# Variants of an antibody Fv against a bacterial acylphosphatase

The target, a bacterial acylphosphatase: MTHRQIQTHVLVTGRVQGVSYRAATRKMALQLNLRGWVRNLPDGRVEAVFAGVEPSVHAMVAWCQRGPLHAAVSDVATARQPIEAFSGFDIRPTPPAPQDPPDAATE

The starting Fv, numbered sequentially along its heavy (H:) and light (L:) chains: VH: QVQLQQWGAGLLKPSETLSLTCAVYGGSISGRFWSWIRQPPGKGLEWIGEIFFGGIADYNPSLKSRVTMSVDTSKNQFSLKVSSVTAADTAVYFCARDGGGSQEPDVWGKGTTVTVSS VL: QSVLTQPPSASGTPGQRVSISCSGSSSNIGRFSVWWYQQLPGTAPKLLIFDNDKRPSGVPDRFSGSKSGTSASLAISGLRSEDEADYYCAAGDISLDAKVFGTGTKVTVL

The predicted pose of the binder on its target:
């Protein structure tokens, strides 16, 4: 029986930064033979993409509901994506925070 | 209704390895966290650690060097090993379903009494 | 010795209100929710209160929990003889990198 390959985008909300969430996510994803990436967002969320066989992606998302020790997850939002090629599972840098154009109002 | 049934050897000599098993009924071991907690005679509760069904575990640092947990999804069971036991490891050992992360255990097994002879 | 300190005992007569404190620090109760467990003699602990003040299905509303700062409290109103048990608070602790249980309180019904 061949398992379907899928890709899922995940946003984790809660007390999820500063608790080793990214390192634990990478460790769990590698054990599930998933590819993709994880990163911290400037707004305090954790963002990830998981690609692999469907049961493993579902298990990964289930793990994200609680995360590592001391994480306090309040929400996990998911969206299916078109599958991409990834060479492994990476921790990516935090992207820049959104900012207004240079002519925005003072204070 | 999730129920936990646990078993293992109750009498050990110093330096032996404690081995306990917990079976999950009324639910799947998959997608959940599972933990072990112990209680020495007349004393309070000590969290030993927790494991997610994929094999990632977090252990109490005070015990980490001697403790191994595992999950057998085909049998719907999880297990605890504590190596190099001493009299200080004498306790009732409980398995539990854990909430994971910052959550705490919500369903407990009935306990297994383990005595380490002196 | 636990970093979550409870009084060793508490007592009351039937119908009274009994309160049990759980004193912690910014490393535990100040950061994480408090859970409470009841342990009847010779039995396993049973979940009584989760997330500071919530009751699981089947736990009577005479049990209530609260948290303020680095301390938590369990209250038992309308005390009954079946409430005679040991009670434990629990929380995570970031400094110990573990989940910890309180020192325990034996409740006696007089």
């Amino acid at each position: 029986m061949t398992h379907r390959q899928i890709q899922t985008h995940v946003l984790v909300t809660g007390r999820v930064q500063g608790v080793s969430y990214r390192a634990a996510t990478r460790k769990m994803a590698l054990q599930l033979n998933l590819r993709g990436w994880v990163r911290n967002l400037p707004d305090g969320r954790v963002e990830a993409v998981f690609a692999g066989v469907e049961p493993s992606v579902h298990a990964m998302v289930a793990w994200c509901q609680r995360g590592p020790l001391h994480a306090a997850v309040s929400d996990v939002a998911t969206a299916r994506q078109p599958i991409e090629a990834f060479s492994g599972f990476d921790i990516r840098p935090t992207p820049p925070a959104p900012q207004d154009p240079p002519d925005a109002a003072t204070e | 209704q999730v129920q936990l049934q646990q078993w293992g050897a109750g009498l050990l000599k110093p330096s032996e390895t404690l081995s306990l098993t917990c079976a999950v009924y009324g639910g799947s071991i998959s997608g959940r966290f599972w933990s072990w907690i112990r209680q020495p005679p007349g004393k309070g509760l000590e969290w030993i650690g927790e494991i997610f069904f994929g094999g990632i575990a977090d252990y109490n640092p005070s015990l980490k060097s001697r403790v191994t947990m595992s999950v057998d999804t085909s049998k719907n069971q999880f297990s605890l090993k504590v190596s190099s036991v001493t009299a200080a490891d004498t306790a009732v050992y409980f398995c539990a379903r854990d909430g994971g992360g910052s959550q705490e255990p919500d369903v407990w097994g009935k306990g297994t009494t383990v005595t380490v002879s002196s | 010795q636990s970093v979550l300190t409870q009084p060793p005992s508490a007592s009351g007569t039937p119908g009274q209100r009994v309160s049990i404190s759980c004193s912690g620090s910014s490393s535990n109760i100040g950061r994480f929710s408090v859970w409470w467990y009841q342990q009847l003699p010779g039995t396993a602990p049973k979940l009584l209160i989760f997330d500071n003040d919530k009751r699981p299905s089947g736990v009577p509303d005479r049990f209530s929990g609260s948290k303020s700062g680095t301390s938590a409290s369990l209250a038992i109103s309308g005390l009954r003889s079946e409430d005679e048990a040991d009670y434990y608070c629990a929380a995570g602790d970031i400094s110990l990198d573990a989940k910890v249980f309180g020192t325990g309180t034996k409740v006696t019904v007089l």

All structures and binding effects here come from computation, not measurement.

## Round 1: H:G100A/H:S102G

Does the H:G100A/H:S102G variant bind the target more tightly than the starting Fv? No, it is predicted to bind far less tightly.

In the starting Fv, H:S102 rests against target H70 and hydrogen-bonds to the backbone of target A71, while H:G100 grazes target R66. The variant cannot be placed reliably on the target. Lost serine contacts or a less flexible CDR-H3 loop could be responsible. The starting Fv remains the parent sequence, the one to which further swaps are made.

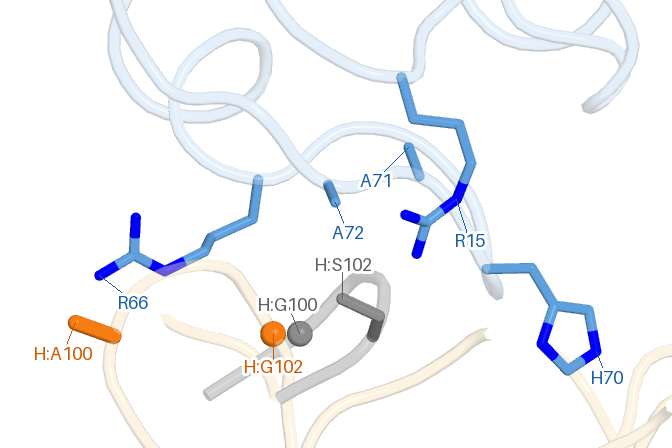
H:G100A/H:S102G laid onto the parent pose near target R66, H70 and A71, with old side chains gray, new ones orange and target residues blue. The close-ups each come from a single predicted structure, whose polar contacts are dashed; a bond that most other predictions lack is treated as absent in the text.

## Round 2: H:G31N

Is H:G31N a neutral change as far as binding goes? No, it is predicted to be beneficial.

Glycine at this CDR-H1 position hardly reaches A62 on a target helix, whereas asparagine packs against it. The added contact probably explains the gain, which comes even though L:R31 now lies near the like charge of target R15. H:G31N joins the parent sequence.

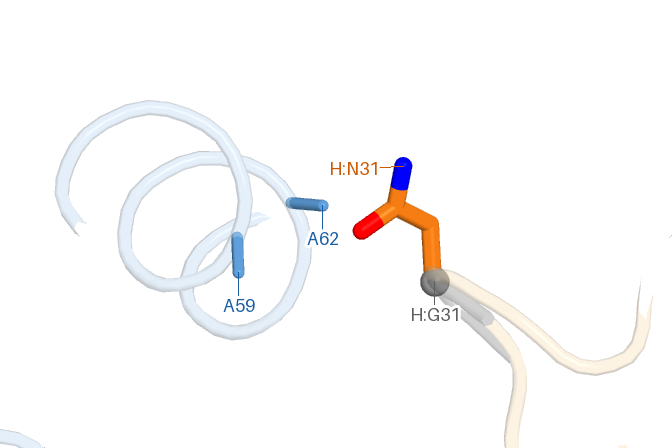
H:G31N beside target A59 and A62.

## Round 3: H:Q103R/L:F32L

Is the H:Q103R/L:F32L variant a weaker or stronger partner for the target? Weaker, the prediction suggests.

In CDR-H3, H:R103 trades glutamine's hydrogen bond to target R66 for bonds to the backbone of target G67 and P68. In CDR-L1, the smaller L:L32 keeps contact with target H70 but loses target R15. H:S102 also loses its bonds to target A71. The losses seem to outweigh the gains, and both swaps are dropped.

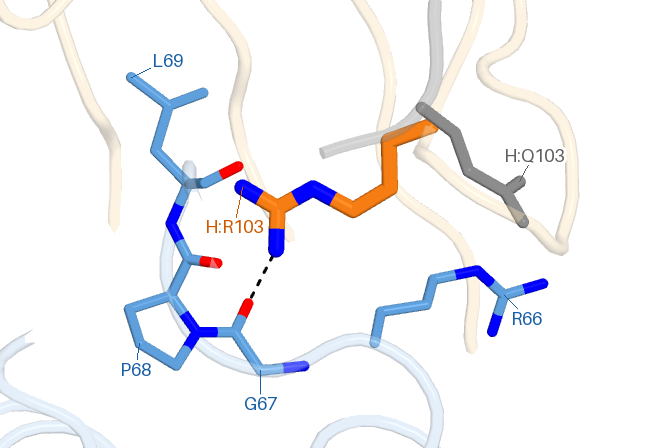
H:Q103R with target R66, G67, P68 and L69.

## Round 4: H:I56T/H:G101L

Does H:I56T/H:G101L bind more tightly than the parent sequence? No, its computed binding is far weaker.

H:I56 in CDR-H2 lies against target K27, M28 and Q31, while H:G101 in CDR-H3 skims the target from R66 to A71. No dependable structure emerges for the variant. Threonine may offer too little nonpolar surface, or leucine may fit poorly. The effects cannot be separated, and neither swap is kept.

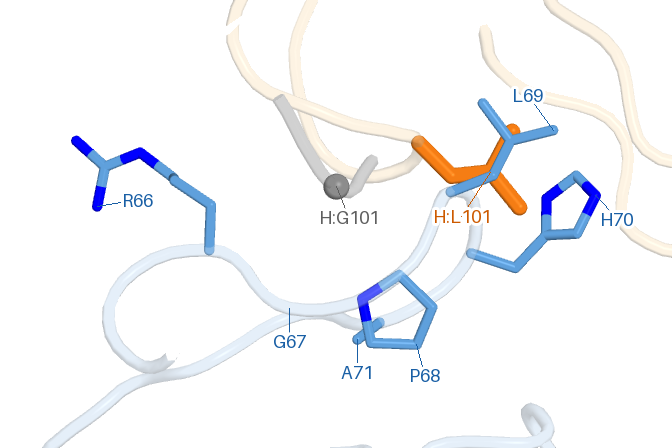
H:G101L laid onto the parent pose beside target R66 through A71.

## Round 5: H:G54V

Is H:G54V neutral for binding? No, it brings a large predicted benefit.

Glycine here in CDR-H2 only brushes target Q31. Valine settles against target M28 and L32, a hydrophobic patch that plausibly suits its nonpolar branches. The interface also shifts: H:E50 and H:D98 form salt bridges with target R66, and H:Q103 bonds to the backbone of target A71, while H:G99 and H:S102 lose their hydrogen bonds. Both packing and charge pairing may contribute. H:G54V is carried forward.

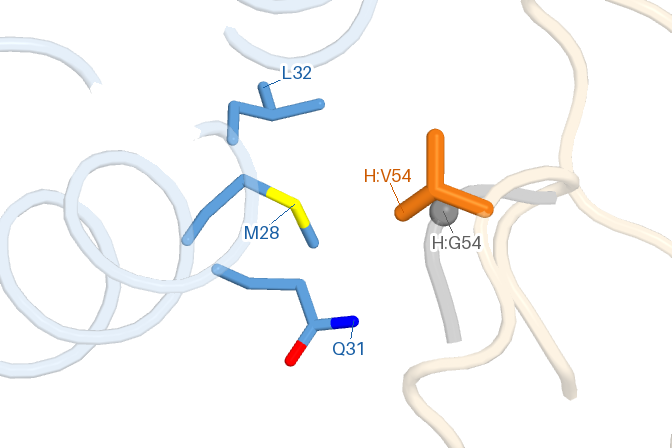
H:G54V with target M28, Q31 and L32.

## Round 6: L:D97S

Is the L:D97S variant a weaker or stronger partner? Apparently neither, going by the prediction.

L:D97 in CDR-L3 hydrogen-bonds to target H70, whereas the shorter serine only grazes target L69 and H70. That bond seems to add little, perhaps because water can substitute for it. The parent sequence keeps aspartate.

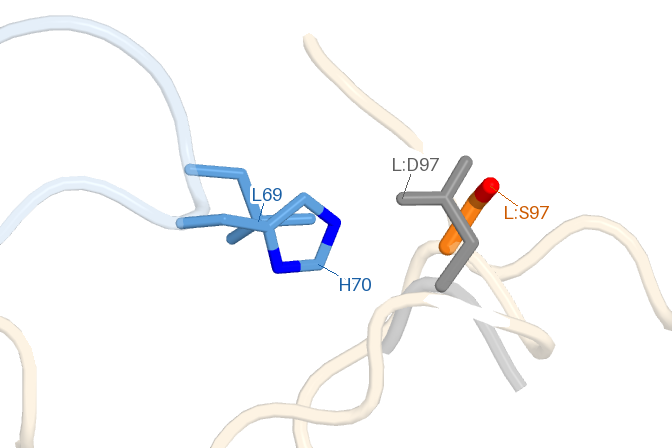
L:D97S beside target L69 and H70.

## Round 7: H:G100K

Does H:G100K bind more tightly than the parent sequence? No, it is expected to bind about as tightly.

A glancing contact between glycine and target R66 gives way to one between lysine and target Q65, and L:R31 loses its backbone hydrogen bond to target R15. There seems to be room for a long side chain but little for it to hold. The parent sequence is unchanged.

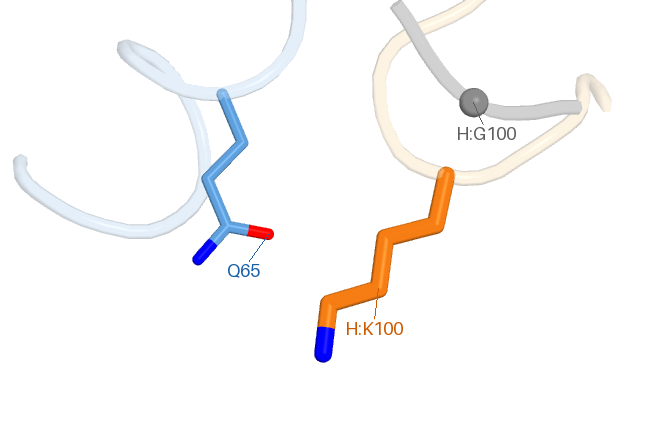
H:G100K near target Q65.

## Round 8: H:F52L

Is H:F52L a neutral change? No, it is predicted to be severely detrimental.

H:F52 in CDR-H2 sits against target M28 and W63, and with leucine the bound arrangement becomes uncertain. Leucine is also hydrophobic, so the ring's size and flat shape probably matter, as they often do beside methionine and tryptophan. Phenylalanine stays.

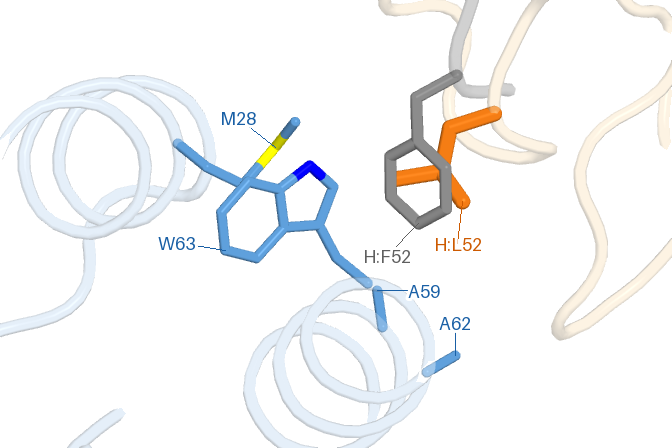
H:F52L with target M28, A59, A62 and W63.

## Round 9: H:G101M

Does H:G101M make the Fv a weaker or stronger partner? Stronger, by the computed result.

Where glycine only skims the surface, methionine packs against target Q65 and the target strand residues V73, S74 and D75. Its long, flexible chain may let it follow this surface. Meanwhile, L:R31 replaces L:F32 in packing against target R15. H:G101M enters the parent sequence.

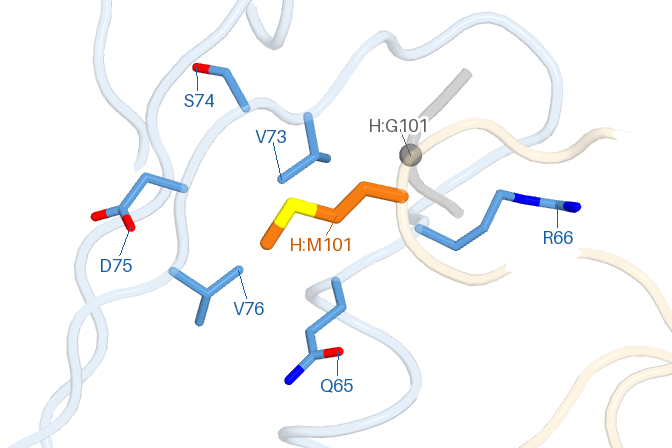
H:G101M with target Q65, V73, S74 and D75.

## Round 10: H:M101Y

Does H:M101Y bind more tightly than the parent sequence? No, less tightly, according to the prediction.

Tyrosine meets the same target residues as methionine, and H:Q103 gains a bond to the backbone of target L69. These contacts do not explain the decline, although a rigid ring may fit less comfortably. Methionine is retained.

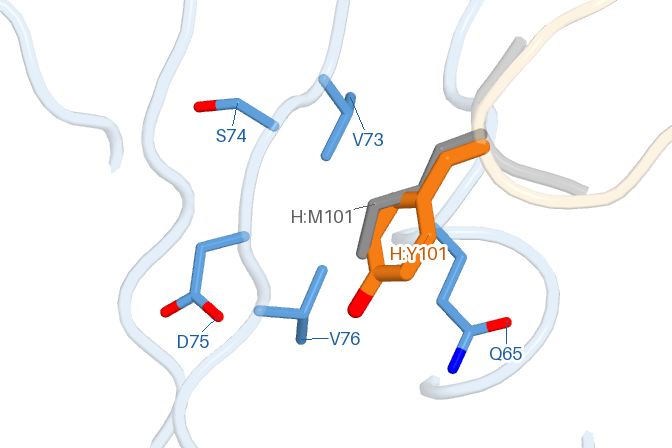
H:M101Y beside target Q65, V73, S74 and D75.

## Round 11: H:N31G

Is the reversal H:N31G neutral for binding? No, its computed effect is detrimental.

H:N31 now rests on target A59 and A62, while glycine scarcely reaches the latter. Other contacts shift both ways: H:Q103 gains hydrogen bonds, for example, but H:I56 loses target K27. As in round 2, a side chain against this helix appears useful, and asparagine stays.

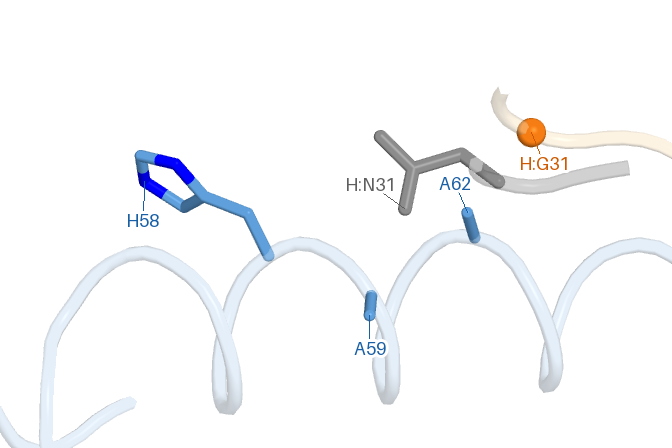
H:N31G near target H58, A59 and A62.

## Round 12: H:M101V

Is the H:M101V variant a weaker or stronger partner? Weaker, as modelled.

Valine gives up methionine's packing and only brushes target Q65, R66 and V73. L:R31 also stops packing against target R15. Shorter reach may play a part, as may branching close to the loop's backbone. The swap is discarded.

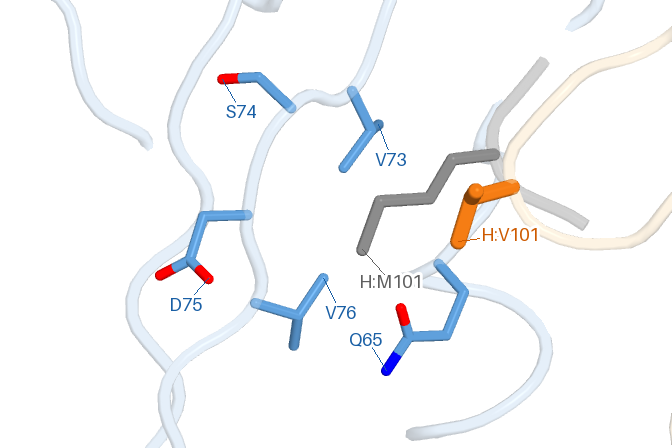
H:M101V with target Q65, V73, S74 and D75.

## Round 13: H:M101N

Does H:M101N bind more tightly than the parent sequence? No, predicted binding is about the same.

Asparagine loses the same packing as valine, so reach alone cannot explain this position. Here H:Q103 gains hydrogen bonds to target R66 and the backbone of target P68, plus contact with target L69, which may compensate. The parent sequence keeps methionine.

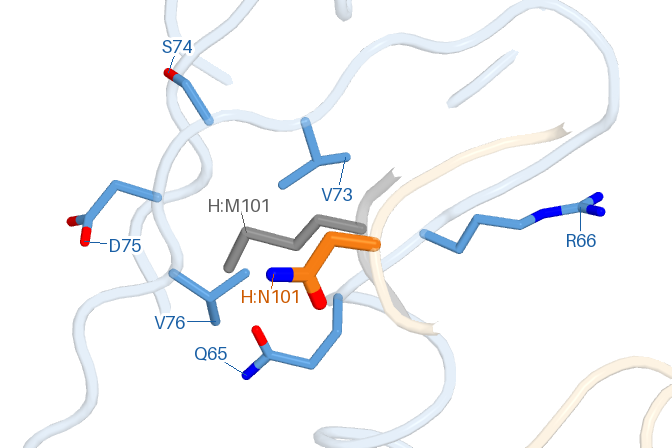
H:M101N near target Q65, R66 and V73.

## Round 14: H:F33Q/H:Q103W

Is H:F33Q/H:Q103W a neutral change? No, it is predicted to be highly detrimental.

In the parent sequence, H:F33 in CDR-H1 lies against target W63 and R66, while H:Q103 contacts that arginine and bonds to the backbone of target A71. The variant has no reliable placement. Removing one ring may leave a gap, and adding a larger one may crowd the site. Neither swap can be singled out, and both are dropped.

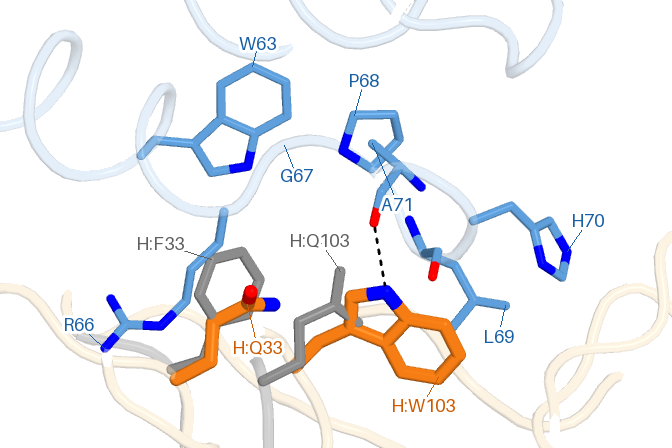
H:F33Q/H:Q103W with target W63 and R66 through A71.

## Round 15: H:G100K/L:G92V

Is H:G100K/L:G92V a weaker or stronger partner for the target? Stronger, it appears from the prediction.

L:G92 in CDR-L3 has no lasting target contact, but valine meets the hydrophobic target L69. H:K100 only grazes target Q65 and R66. H:Q103 gains hydrogen bonds to target R66 and the backbone of target P68 and L69, while H:W47 loses target L69 and H:M101 loses target V73 and S74.

Since H:G100K is neutral in round 7, valine is the likelier contributor, but it is never tested alone and the parent sequence differs. Both swaps are carried forward.

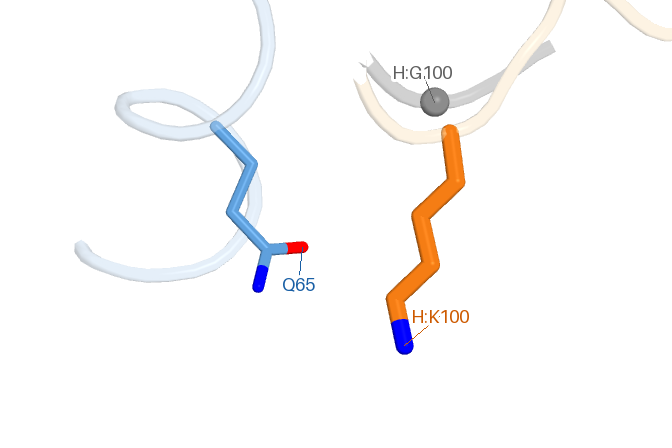
H:G100K beside target Q65.

## Round 16: H:Q103P

Does H:Q103P bind more tightly than the parent sequence? No, about as tightly, as computed.

Proline gives up glutamine's packing and hydrogen bonds around target R66, P68 and L69, keeping only a faint contact with the arginine. H:M101 regains target V73 and S74, which may offset the loss, or those bonds may be worth little. Glutamine stays.

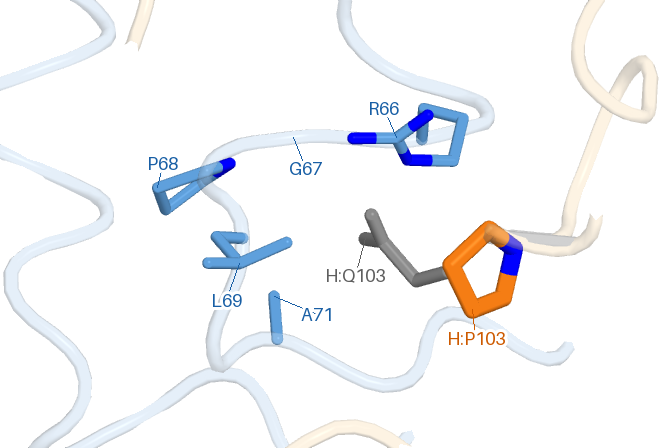
H:Q103P with target R66, P68 and L69.

## Round 17: H:F33K/L:F32Y

Is H:F33K/L:F32Y neutral for binding? No, it carries a large predicted penalty.

H:K33 bonds to the backbone of target G67, but loses the ring's contact with target W63 and puts a positive charge beside target R66. L:Y32 keeps its packing against target H70 and adds hydrogen bonds to it, while H:Q103 loses its packing. Repulsion and the missing ring are plausible causes, although neither swap is isolated. The pair is rejected.

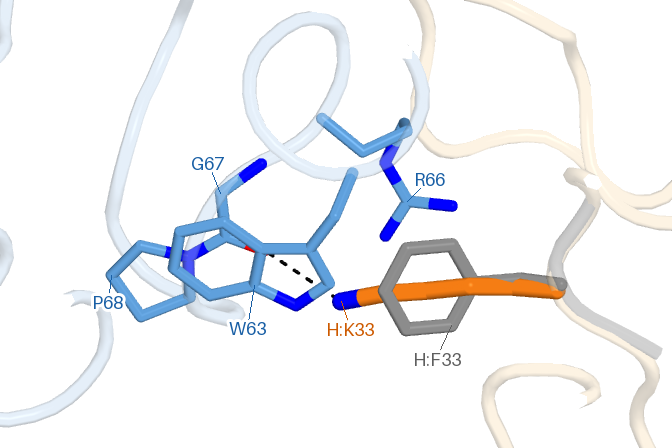
H:F33K near target W63, R66, G67 and P68.

## Round 18: L:D97S

On the current parent sequence, does L:D97S give a weaker or stronger partner? Apparently neither, as predicted binding hardly moves.

Serine again replaces the hydrogen bond to target H70 with faint contacts to target L69 and H70. The same result in two backgrounds suggests that this bond is dispensable. The parent sequence is unchanged.

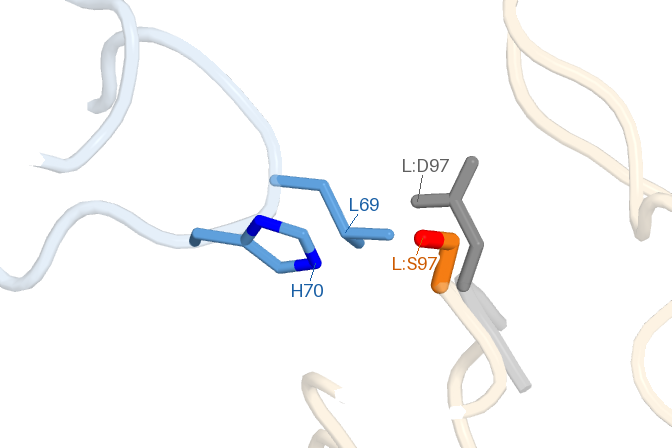
L:D97S with target L69 and H70.

## H:G31N/H:G54V/H:G100K/H:G101M/L:G92V

The best design overall is the variant from round 15, which is predicted to bind far more tightly than the starting Fv.

Its sequence: VH: QVQLQQWGAGLLKPSETLSLTCAVYGGSISNRFWSWIRQPPGKGLEWIGEIFFVGIADYNPSLKSRVTMSVDTSKNQFSLKVSSVTAADTAVYFCARDGKMSQEPDVWGKGTTVTVSS VL: QSVLTQPPSASGTPGQRVSISCSGSSSNIGRFSVWWYQQLPGTAPKLLIFDNDKRPSGVPDRFSGSKSGTSASLAISGLRSEDEADYYCAAVDISLDAKVFGTGTKVTVL

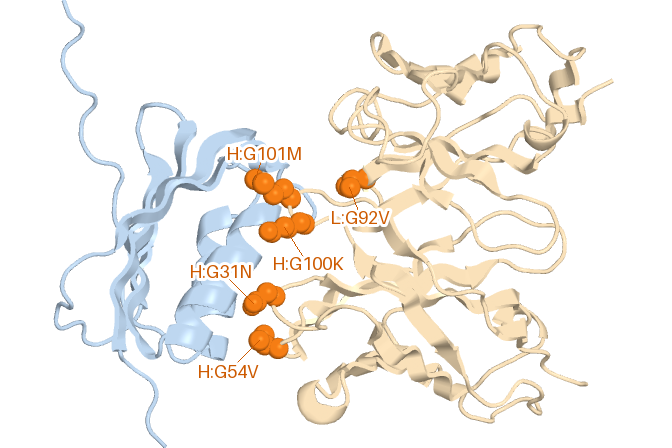
The whole final complex, with the target pale blue, the binder pale orange and side chains that differ from the start as orange spheres.

## What this target wants from a binder

The predictions favor hydrophobic packing against the target's helices. The aromatic H:F52 covers target M28 and W63, H:F33 covers target W63 and R66, and the compact H:V54 meets target M28 and L32. H:F53 and H:I56 extend this surface, and asparagine is preferred to glycine at H:31, beside target A62.

Around target R66, the favored designs place the acidic H:E50 and H:D98 in salt bridges. On the neighboring loop, the best design sets the nonpolar L:V92 against target L69, and L:F32 and L:I94 against target H70. At H:101, the predictions favor methionine, with asparagine about equal, over glycine, valine or tyrosine. The hydrogen bonds of L:D97 and H:Q103 appear optional.

The predictions argue against replacing H:F52 with leucine. With less certainty, because the evidence comes from paired swaps, they also disfavor polar or positive side chains at H:33, threonine at H:56 and bulky residues at H:103. Extra hydrogen bonds alone are a poor guide to tighter predicted binding.